# Reviewing an antibody Fv against a bacterial transcriptional regulator

The target is a transcriptional regulator from Gammaproteobacteria, or possibly one domain of it.

Target sequence: MLQLIDEQDTQQAFAEYLKTKRKQAKLSREKLAVKSGVPAPTIKKFENTGQISLRQFLLLWLSLDNIS

The site is helical and largely hydrophobic, with aromatic and leucine side chains bordered by polar ones. The binder is an antibody Fv, numbered sequentially along each of its heavy and light chains.

Starting design: VH: QVQLVESGPALVKPTQTLTLTCSFSGFSLSDLGMGVSWIRQPPGKALEWLALIYSNDRKFYSSSLKTRLTISKDTSKSQVVLTMTNMDPVDTATYYCARAHVFDFVDLIIFDLWGRGTLVTVSS VL: QPVLTQPPSASGTPGQRVTISCSGSSSNLGNAIVSWYQQVPGTAPKLLIYGNDIRLSGVPDRFSGSKSATSASLAISGLQSEDEADYYCAAVERDGTLYAVFGGGTKLTVL

Co-folded model of the target and the binder:
Amino acid sequence: MLQLIDEQDTQQAFAEYLKTKRKQAKLSREKLAVKSGVPAPTIKKFENTGQISLRQFLLLWLSLDNIS
Amino acid sequence: QVQLVESGPALVKPTQTLTLTCSFSGFSLSDLGMGVSWIRQPPGKALEWLALIYSNDRKFYSSSLKTRLTISKDTSKSQVVLTMTNMDPVDTATYYCARAHVFDFVDLIIFDLWGRGTLVTVSS
Amino acid sequence: QPVLTQPPSASGTPGQRVTISCSGSSSNLGNAIVSWYQQVPGTAPKLLIYGNDIRLSGVPDRFSGSKSATSASLAISGLQSEDEADYYCAAVERDGTLYAVFGGGTKLTVL
């Protein structure tokens, strides 16, 4: 029971973190899509639901953490 | 920009304790999934992972060396410290610190930026 | 303790395609996610491939990665003299705790 809640909480935490970093960098979802290669609808779905493939998650993560 | 720099003694005598410091900039260990790892390389030999500390103060150690290793952080100084006890000539190596992206929910660590390394010689 | 096995050496001539393998025990490596690192002599390692097959930004597209249930491969097409380096695979294992593992490394010589 608690293990299922922990998994969903982890996915949502990463989605909130990436949304915050995108906004801090003043990037639209469309601009982030260009930088990451992840389609803007996929970014929107991830930010809203936490659902994304591992490959697309890594593309987003490294695109945002390498922006200074 | 992200940078990491290793510092510590170039020469250590057998049985002494080695203390290495990784000073970094351009990221924070308070960031989600962010860590610092130590990896060593004896001259002419393969890379050997030693330890990792990451954002929630979780620590992981090489199974073969864990009794000799302690990793710690000082987030306010942007430093990570590795201590290795009972040094021996076989521990002569270049010691690297590296930035790690840690996704422990899928057992994944990516070392995306490395320091230049510091050579530590253990000589009797 | 898990081991990632690489051939100790590989070679090719300019323009050729070379592959470097990385294998481990089938029960552990099958789900593992592999990264590849390049080390030019005298320098620190640098990341080339992560997530089994994703090139880091700035890595030429002649480098590619692939993975099956028991092994991973790094391929270099259009081999160039600057590709002469040591190549390491890496993965993470869980056995009571989490730990990173590097392969033994492959020295690539460009003839």

Every structure and binding outcome here comes from computation, not measurement. Each round mutates the baseline, the best design so far, and is judged against it.

## CDR-L2 and the neighbouring contacts

Round 1 makes light D53S. Light Asp53, in CDR-L2, only grazes target Arg55. The predicted annotation for D53S is strongly affinity-reducing. The variant has no reliable pose, so its contacts cannot be read. Serine removes a negative charge beside an arginine, and that attraction may matter more than the faint contact suggests.

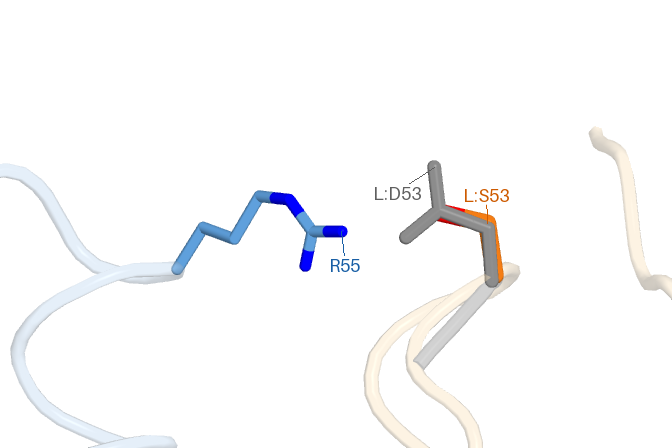
Light D53S, overlaid on the baseline pose beside target Arg55, with the old side chain gray, the new one orange and target residues blue. Throughout, dashed lines are the polar contacts of just the one model drawn; the description keeps to bonds found in a majority of the models.

Round 2 combines heavy L32W with light Y50W. Heavy Leu32, in CDR-H1, rests against target Ala13, Phe14 and Tyr17, while the framework residue light Tyr50 lies on target Leu58 and Leu62. The variant complex is predicted to bind far less tightly than the baseline. No convincing pose emerges. Either tryptophan could crowd an already filled space, but the pair cannot be separated.

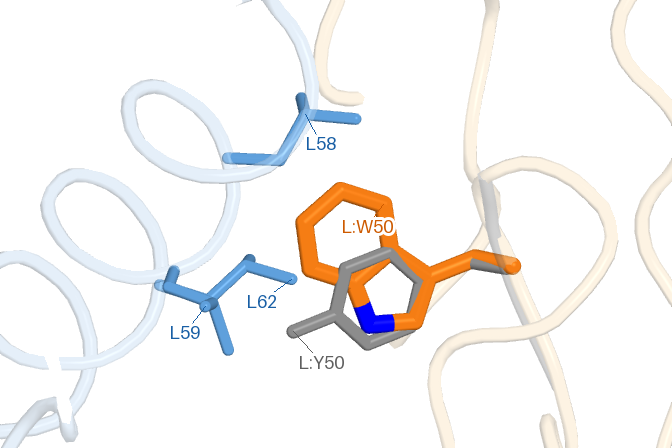
Light Y50W, overlaid on the baseline pose among target Leu58, Leu59 and Leu62.

## CDR-H1 and the target's aromatic patch

Round 3 makes heavy G33A. Heavy Gly33 has no consistent contact with the target. Predicted binding under G33A is improved, and the variant becomes the baseline. The new methyl group sits against target Phe14 and Trp61, and heavy Val106 gains contact with target Leu54. Alanine probably fills a small hydrophobic gap, and it may also steady the loop by restricting the backbone.

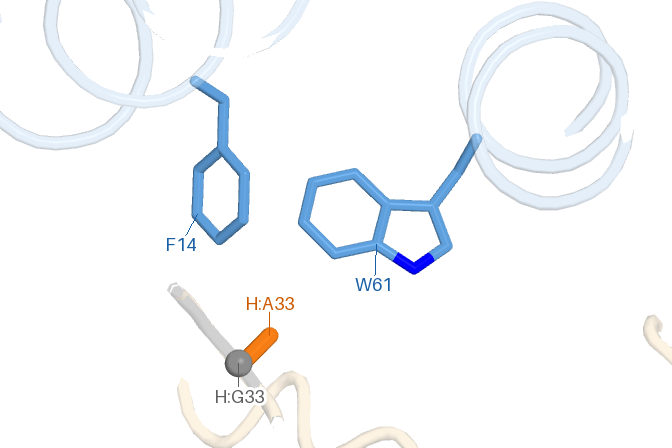
Heavy G33A with target Phe14 and Trp61.

Round 4 makes heavy L32M/D104E. Heavy Leu32 now touches target Trp61 as well as Ala13, Phe14 and Tyr17, while heavy Asp104, in CDR-H3, makes no lasting contact. The L32M/D104E variant is expected to bind better, and both mutations are carried forward. Heavy Met32 keeps the same partners, heavy Glu104 stays clear of the target, and heavy Ala33 loses Phe14. Flexible methionine may fit the rings more comfortably than branched leucine, but the contacts do not explain the gain or assign it to either mutation.

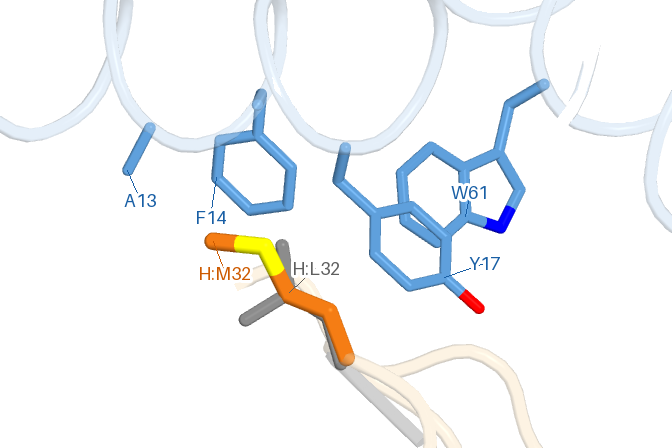
Heavy L32M with target Ala13, Phe14, Tyr17 and Trp61.

## The hydrophobic face under CDR-H3 and CDR-H1

Round 5 makes heavy F103I/I110L, both in CDR-H3. Heavy Phe103 nestles among target Phe14, Phe57, Leu58 and Trp61, and heavy Ile110 just brushes Leu58. The computed annotation for this pair is strongly affinity-reducing. The variant cannot be placed with confidence. Isoleucine is hydrophobic but lacks the broad, flat ring that suits an aromatic pocket. That is a plausible cause, though I110L may contribute.

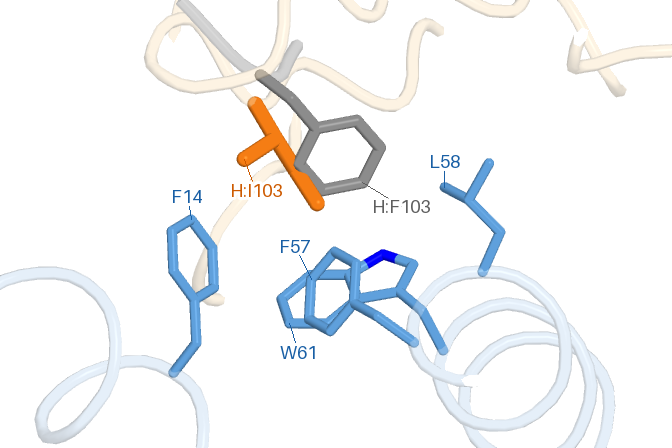
Heavy F103I, overlaid on the baseline pose among target Phe14, Phe57, Leu58 and Trp61.

Round 6 makes heavy M32W/F105P. Heavy Met32 covers target Ala13, Phe14, Tyr17 and Trp61, and heavy Phe105 lies against target Thr10 and Phe14. The modelled complex binds far less tightly than the baseline. Heavy Trp32 reaches target Leu2 but gives up Trp61, while heavy Pro105 loses Phe14 and hardly meets Thr10. Proline both removes an aromatic surface and constrains the loop, so the tryptophan need not be the main cause.

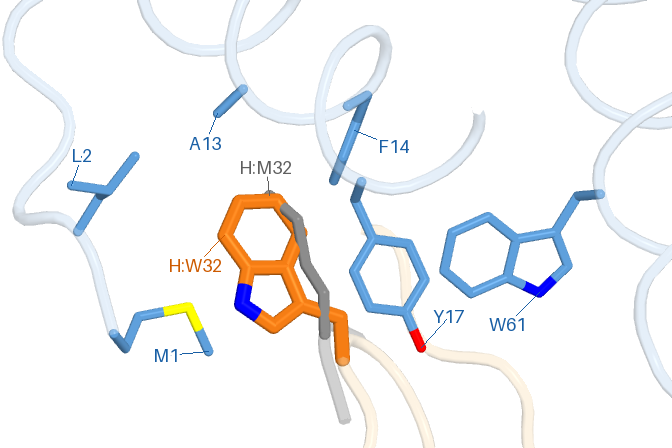
Heavy M32W with target Met1, Leu2, Ala13, Phe14, Tyr17 and Trp61.

Round 7 pairs heavy M32Y with light I33L. Heavy Met32 starts from the same contacts, and light Ile33, in CDR-L1, skims target Leu54. Predicted binding under this pair is severely impaired. Heavy Tyr32 no longer packs against Trp61, and light Leu33 still only skims Leu54. The pose shifts, with heavy Phe103 losing target Phe14 and heavy Phe105 losing target Thr10. A rigid ring at heavy position 32 may displace CDR-H3, although the light-chain mutation could also play a part.

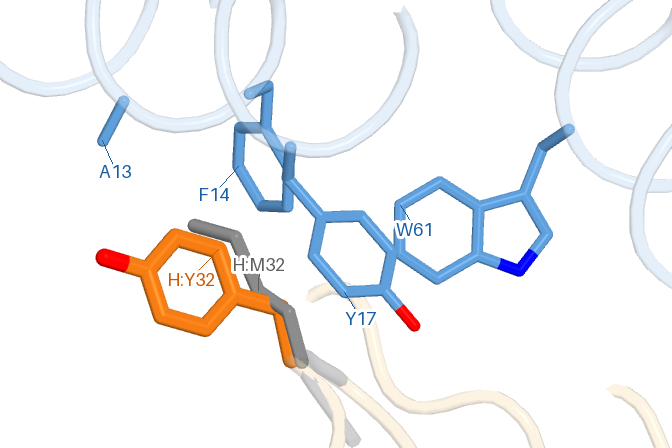
Heavy M32Y with target Ala13, Phe14, Tyr17 and Trp61.

## Heavy and light contacts across the site

Round 8 pairs heavy F103V with light D53E. Heavy Phe103 occupies its aromatic pocket, and in this baseline light Asp53 forms a salt bridge with target Arg55. The variant is expected to bind much worse. It yields no dependable pose. Valine would leave much of the pocket empty, and glutamate keeps the charge but changes its reach. Either could be responsible.

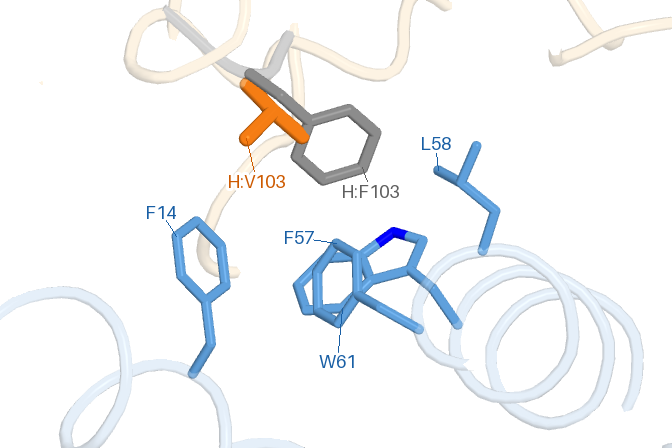
Heavy F103V, overlaid on the baseline pose among target Phe14, Phe57, Leu58 and Trp61.

Round 9 pairs heavy M32T with light Y50W. Heavy Met32 lies across target Ala13, Phe14, Tyr17 and Trp61, and light Tyr50 covers target Leu58 and Leu62. The predicted annotation is strongly affinity-reducing. Again the pose is uncertain. Short, polar threonine probably covers the patch poorly. Y50W has now appeared in two large losses, which makes it suspect without isolating it.

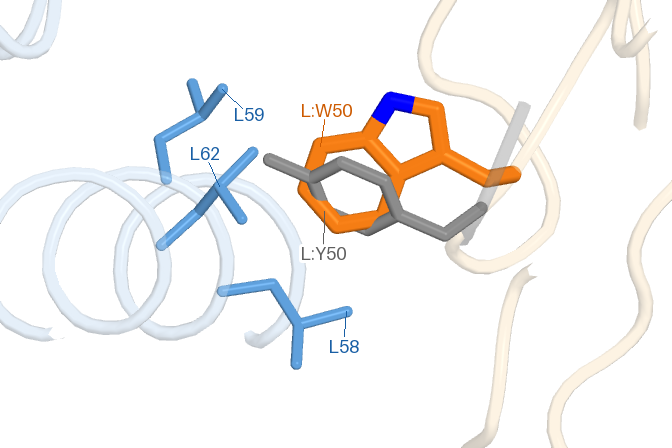
Light Y50W with target Leu58, Leu59 and Leu62.

## Around target Tyr17 and Trp61

Round 10 makes heavy M32Y/M34N. Heavy Met32 holds its usual patch, and heavy Met34 makes marginal contact with target Asp65. The complex is predicted to bind less tightly than the baseline. Heavy Tyr32 again keeps Ala13, Phe14 and Tyr17 but not Trp61, while heavy Asn34 only grazes Tyr17, Trp61 and Asp65. The loss is milder than in round 7, so the accompanying mutation evidently matters, even if tyrosine is a poor fit.

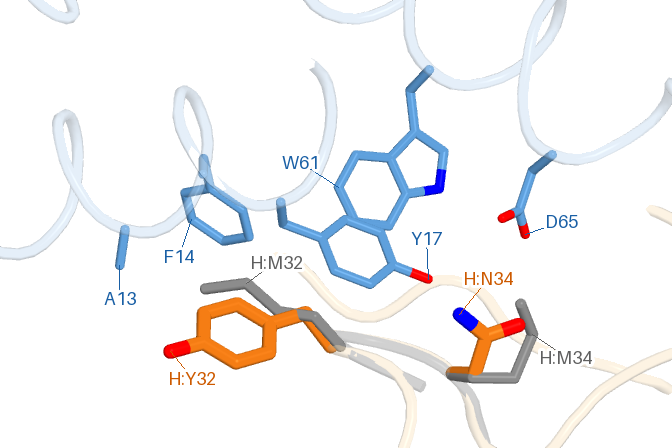
Heavy M32Y/M34N with target Ala13, Phe14, Tyr17, Trp61 and Asp65.

Round 11 makes heavy D31G. Heavy Asp31, in CDR-H1, by now only brushes target Tyr17. Predicted binding under D31G is about preserved, and the baseline stands. Glycine keeps the faint contact, suggesting that the aspartate side chain adds little. Heavy Met32 also stops packing against Trp61 at no evident cost, so losing that contact probably cannot alone explain rounds 6, 7 and 10.

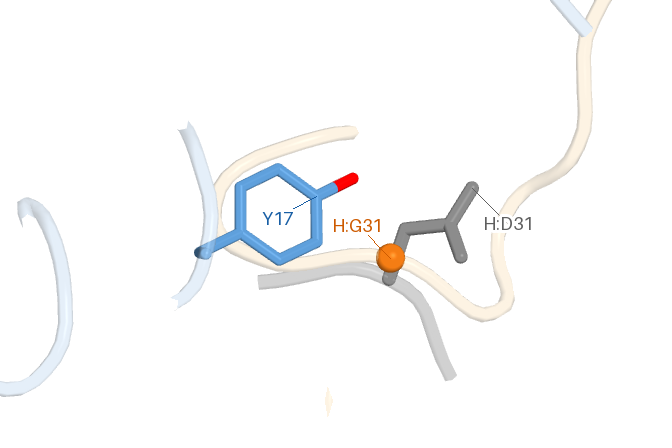
Heavy D31G with target Tyr17.

Round 12 makes heavy F103R, replacing the ring held among target Phe14, Phe57, Leu58 and Trp61. The F103R variant is expected to bind much worse. No credible pose is found. This single mutation shows the position's sensitivity directly: arginine would probably bury a charge where no acidic partner is available.

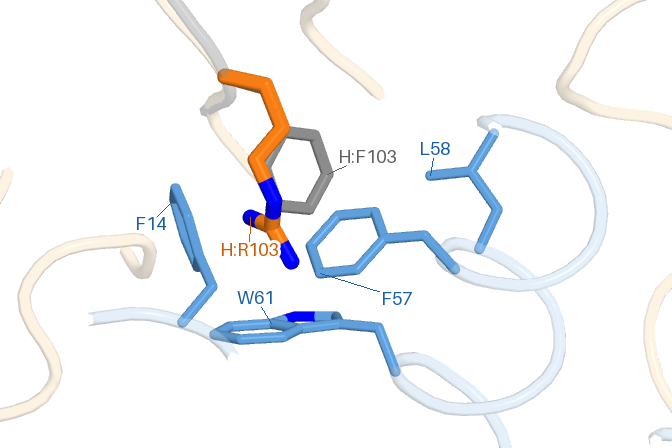
Heavy F103R, overlaid on the baseline pose among target Phe14, Phe57, Leu58 and Trp61.

## The polar rim and the adjoining pocket

Round 13 makes heavy D31E, lengthening the side chain that brushes target Tyr17. The computed annotation for D31E is roughly affinity-neutral, and it is not kept. Heavy Glu31 gains a hydrogen bond to Tyr17 and a salt bridge with target Lys21, but also approaches target Asp65. Like-charge repulsion may cancel the gains, and polar bonds at a rim often add little because water competes for them.

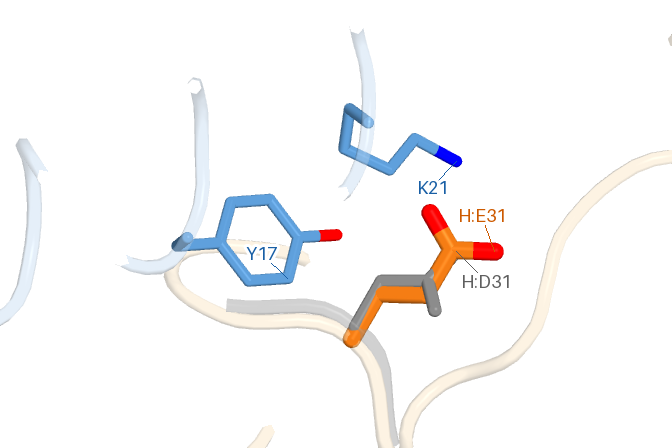
Heavy D31E with target Tyr17 and Lys21.

Round 14 pairs heavy D31G with light L56A. Heavy Asp31 brushes target Tyr17, and light Leu56, in CDR-L2, lightly touches target Asn66. The modelled complex binds more tightly than the baseline, and both mutations are kept. Heavy Gly31 still grazes Tyr17, light Ala56 has no persistent contact, and the backbone of heavy Met32 gains a hydrogen bond to Tyr17. Because D31G alone was about neutral, the gain points to L56A or to the combination. Trimming both edges may let the Fv settle more closely.

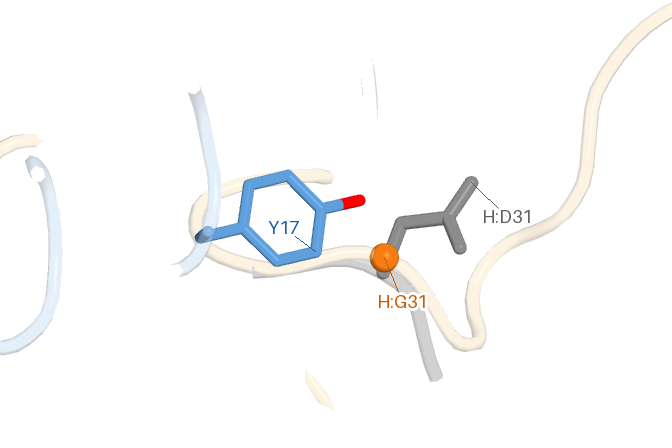
Heavy D31G with target Tyr17.

Round 15 makes heavy R99S/F103L. Heavy Arg99, in CDR-H3, sits loosely by target Asp65 and Asn66, and heavy Phe103 fills its pocket. Predicted binding under R99S/F103L is severely impaired. The pose is too uncertain to interpret. Leucine, like isoleucine and valine, may be unable to stand in for the ring, but removing a positive charge near Asp65 could also contribute.

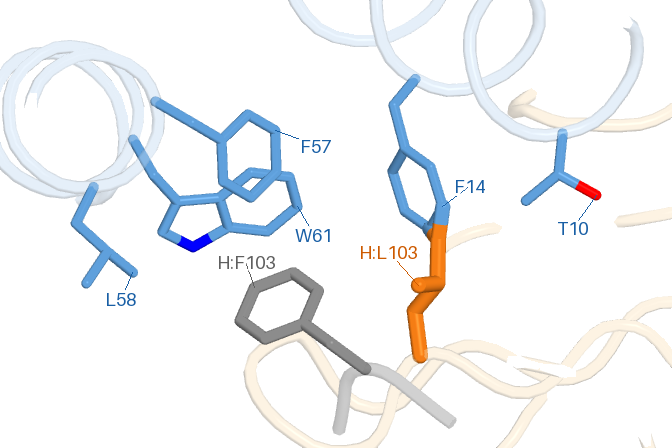
Heavy F103L with target Thr10, Phe14, Phe57, Leu58 and Trp61.

## What the target wants from a binder

The best design comes from round 14 and carries heavy D31G/L32M/G33A/D104E with light L56A. It is predicted to bind far better than the starting design, with moderate confidence in the modelled interface.

Final design: VH: QVQLVESGPALVKPTQTLTLTCSFSGFSLSGMAMGVSWIRQPPGKALEWLALIYSNDRKFYSSSLKTRLTISKDTSKSQVVLTMTNMDPVDTATYYCARAHVFEFVDLIIFDLWGRGTLVTVSS VL: QPVLTQPPSASGTPGQRVTISCSGSSSNLGNAIVSWYQQVPGTAPKLLIYGNDIRASGVPDRFSGSKSATSASLAISGLQSEDEADYYCAAVERDGTLYAVFGGGTKLTVL

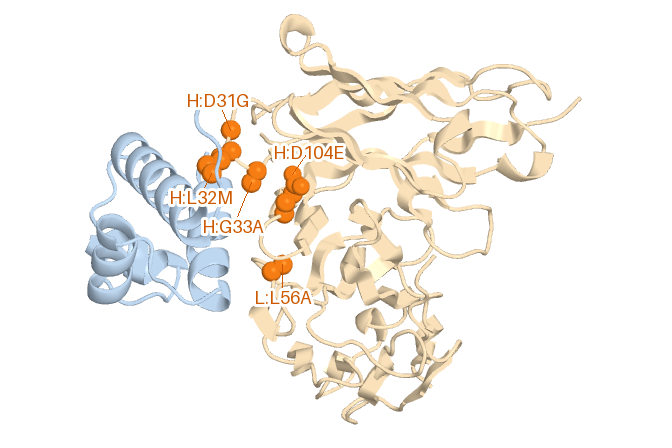
The final complex, with the target pale blue, the binder pale orange and side chains that differ from the start as orange spheres.

The predictions favor phenylalanine at heavy position 103, among target Phe14, Phe57, Leu58 and Trp61. Beside it they favor a flexible hydrophobic side chain at heavy 32 and alanine at heavy 33. Heavy Phe105 covers target Thr10 and Phe14, and heavy His101 hydrogen-bonds to target Trp61, though histidine is never varied. The target's leucines take hydrophobic cover from heavy Leu108 and light Ile33, Tyr50 and Ile54.

At the rim, the predictions favor keeping light Asp53 opposite target Arg55. Small residues at heavy 31 and light 56 do well together, whereas extra polar bonds from heavy 31 bring no clear gain.

The clearest things to avoid are arginine at heavy 103 and serine at light 53, each tested alone. Aliphatic residues at heavy 103, aromatics or threonine at heavy 32, proline at heavy 105 and tryptophan at light 50 also look unfavorable, but that evidence comes only from paired mutations.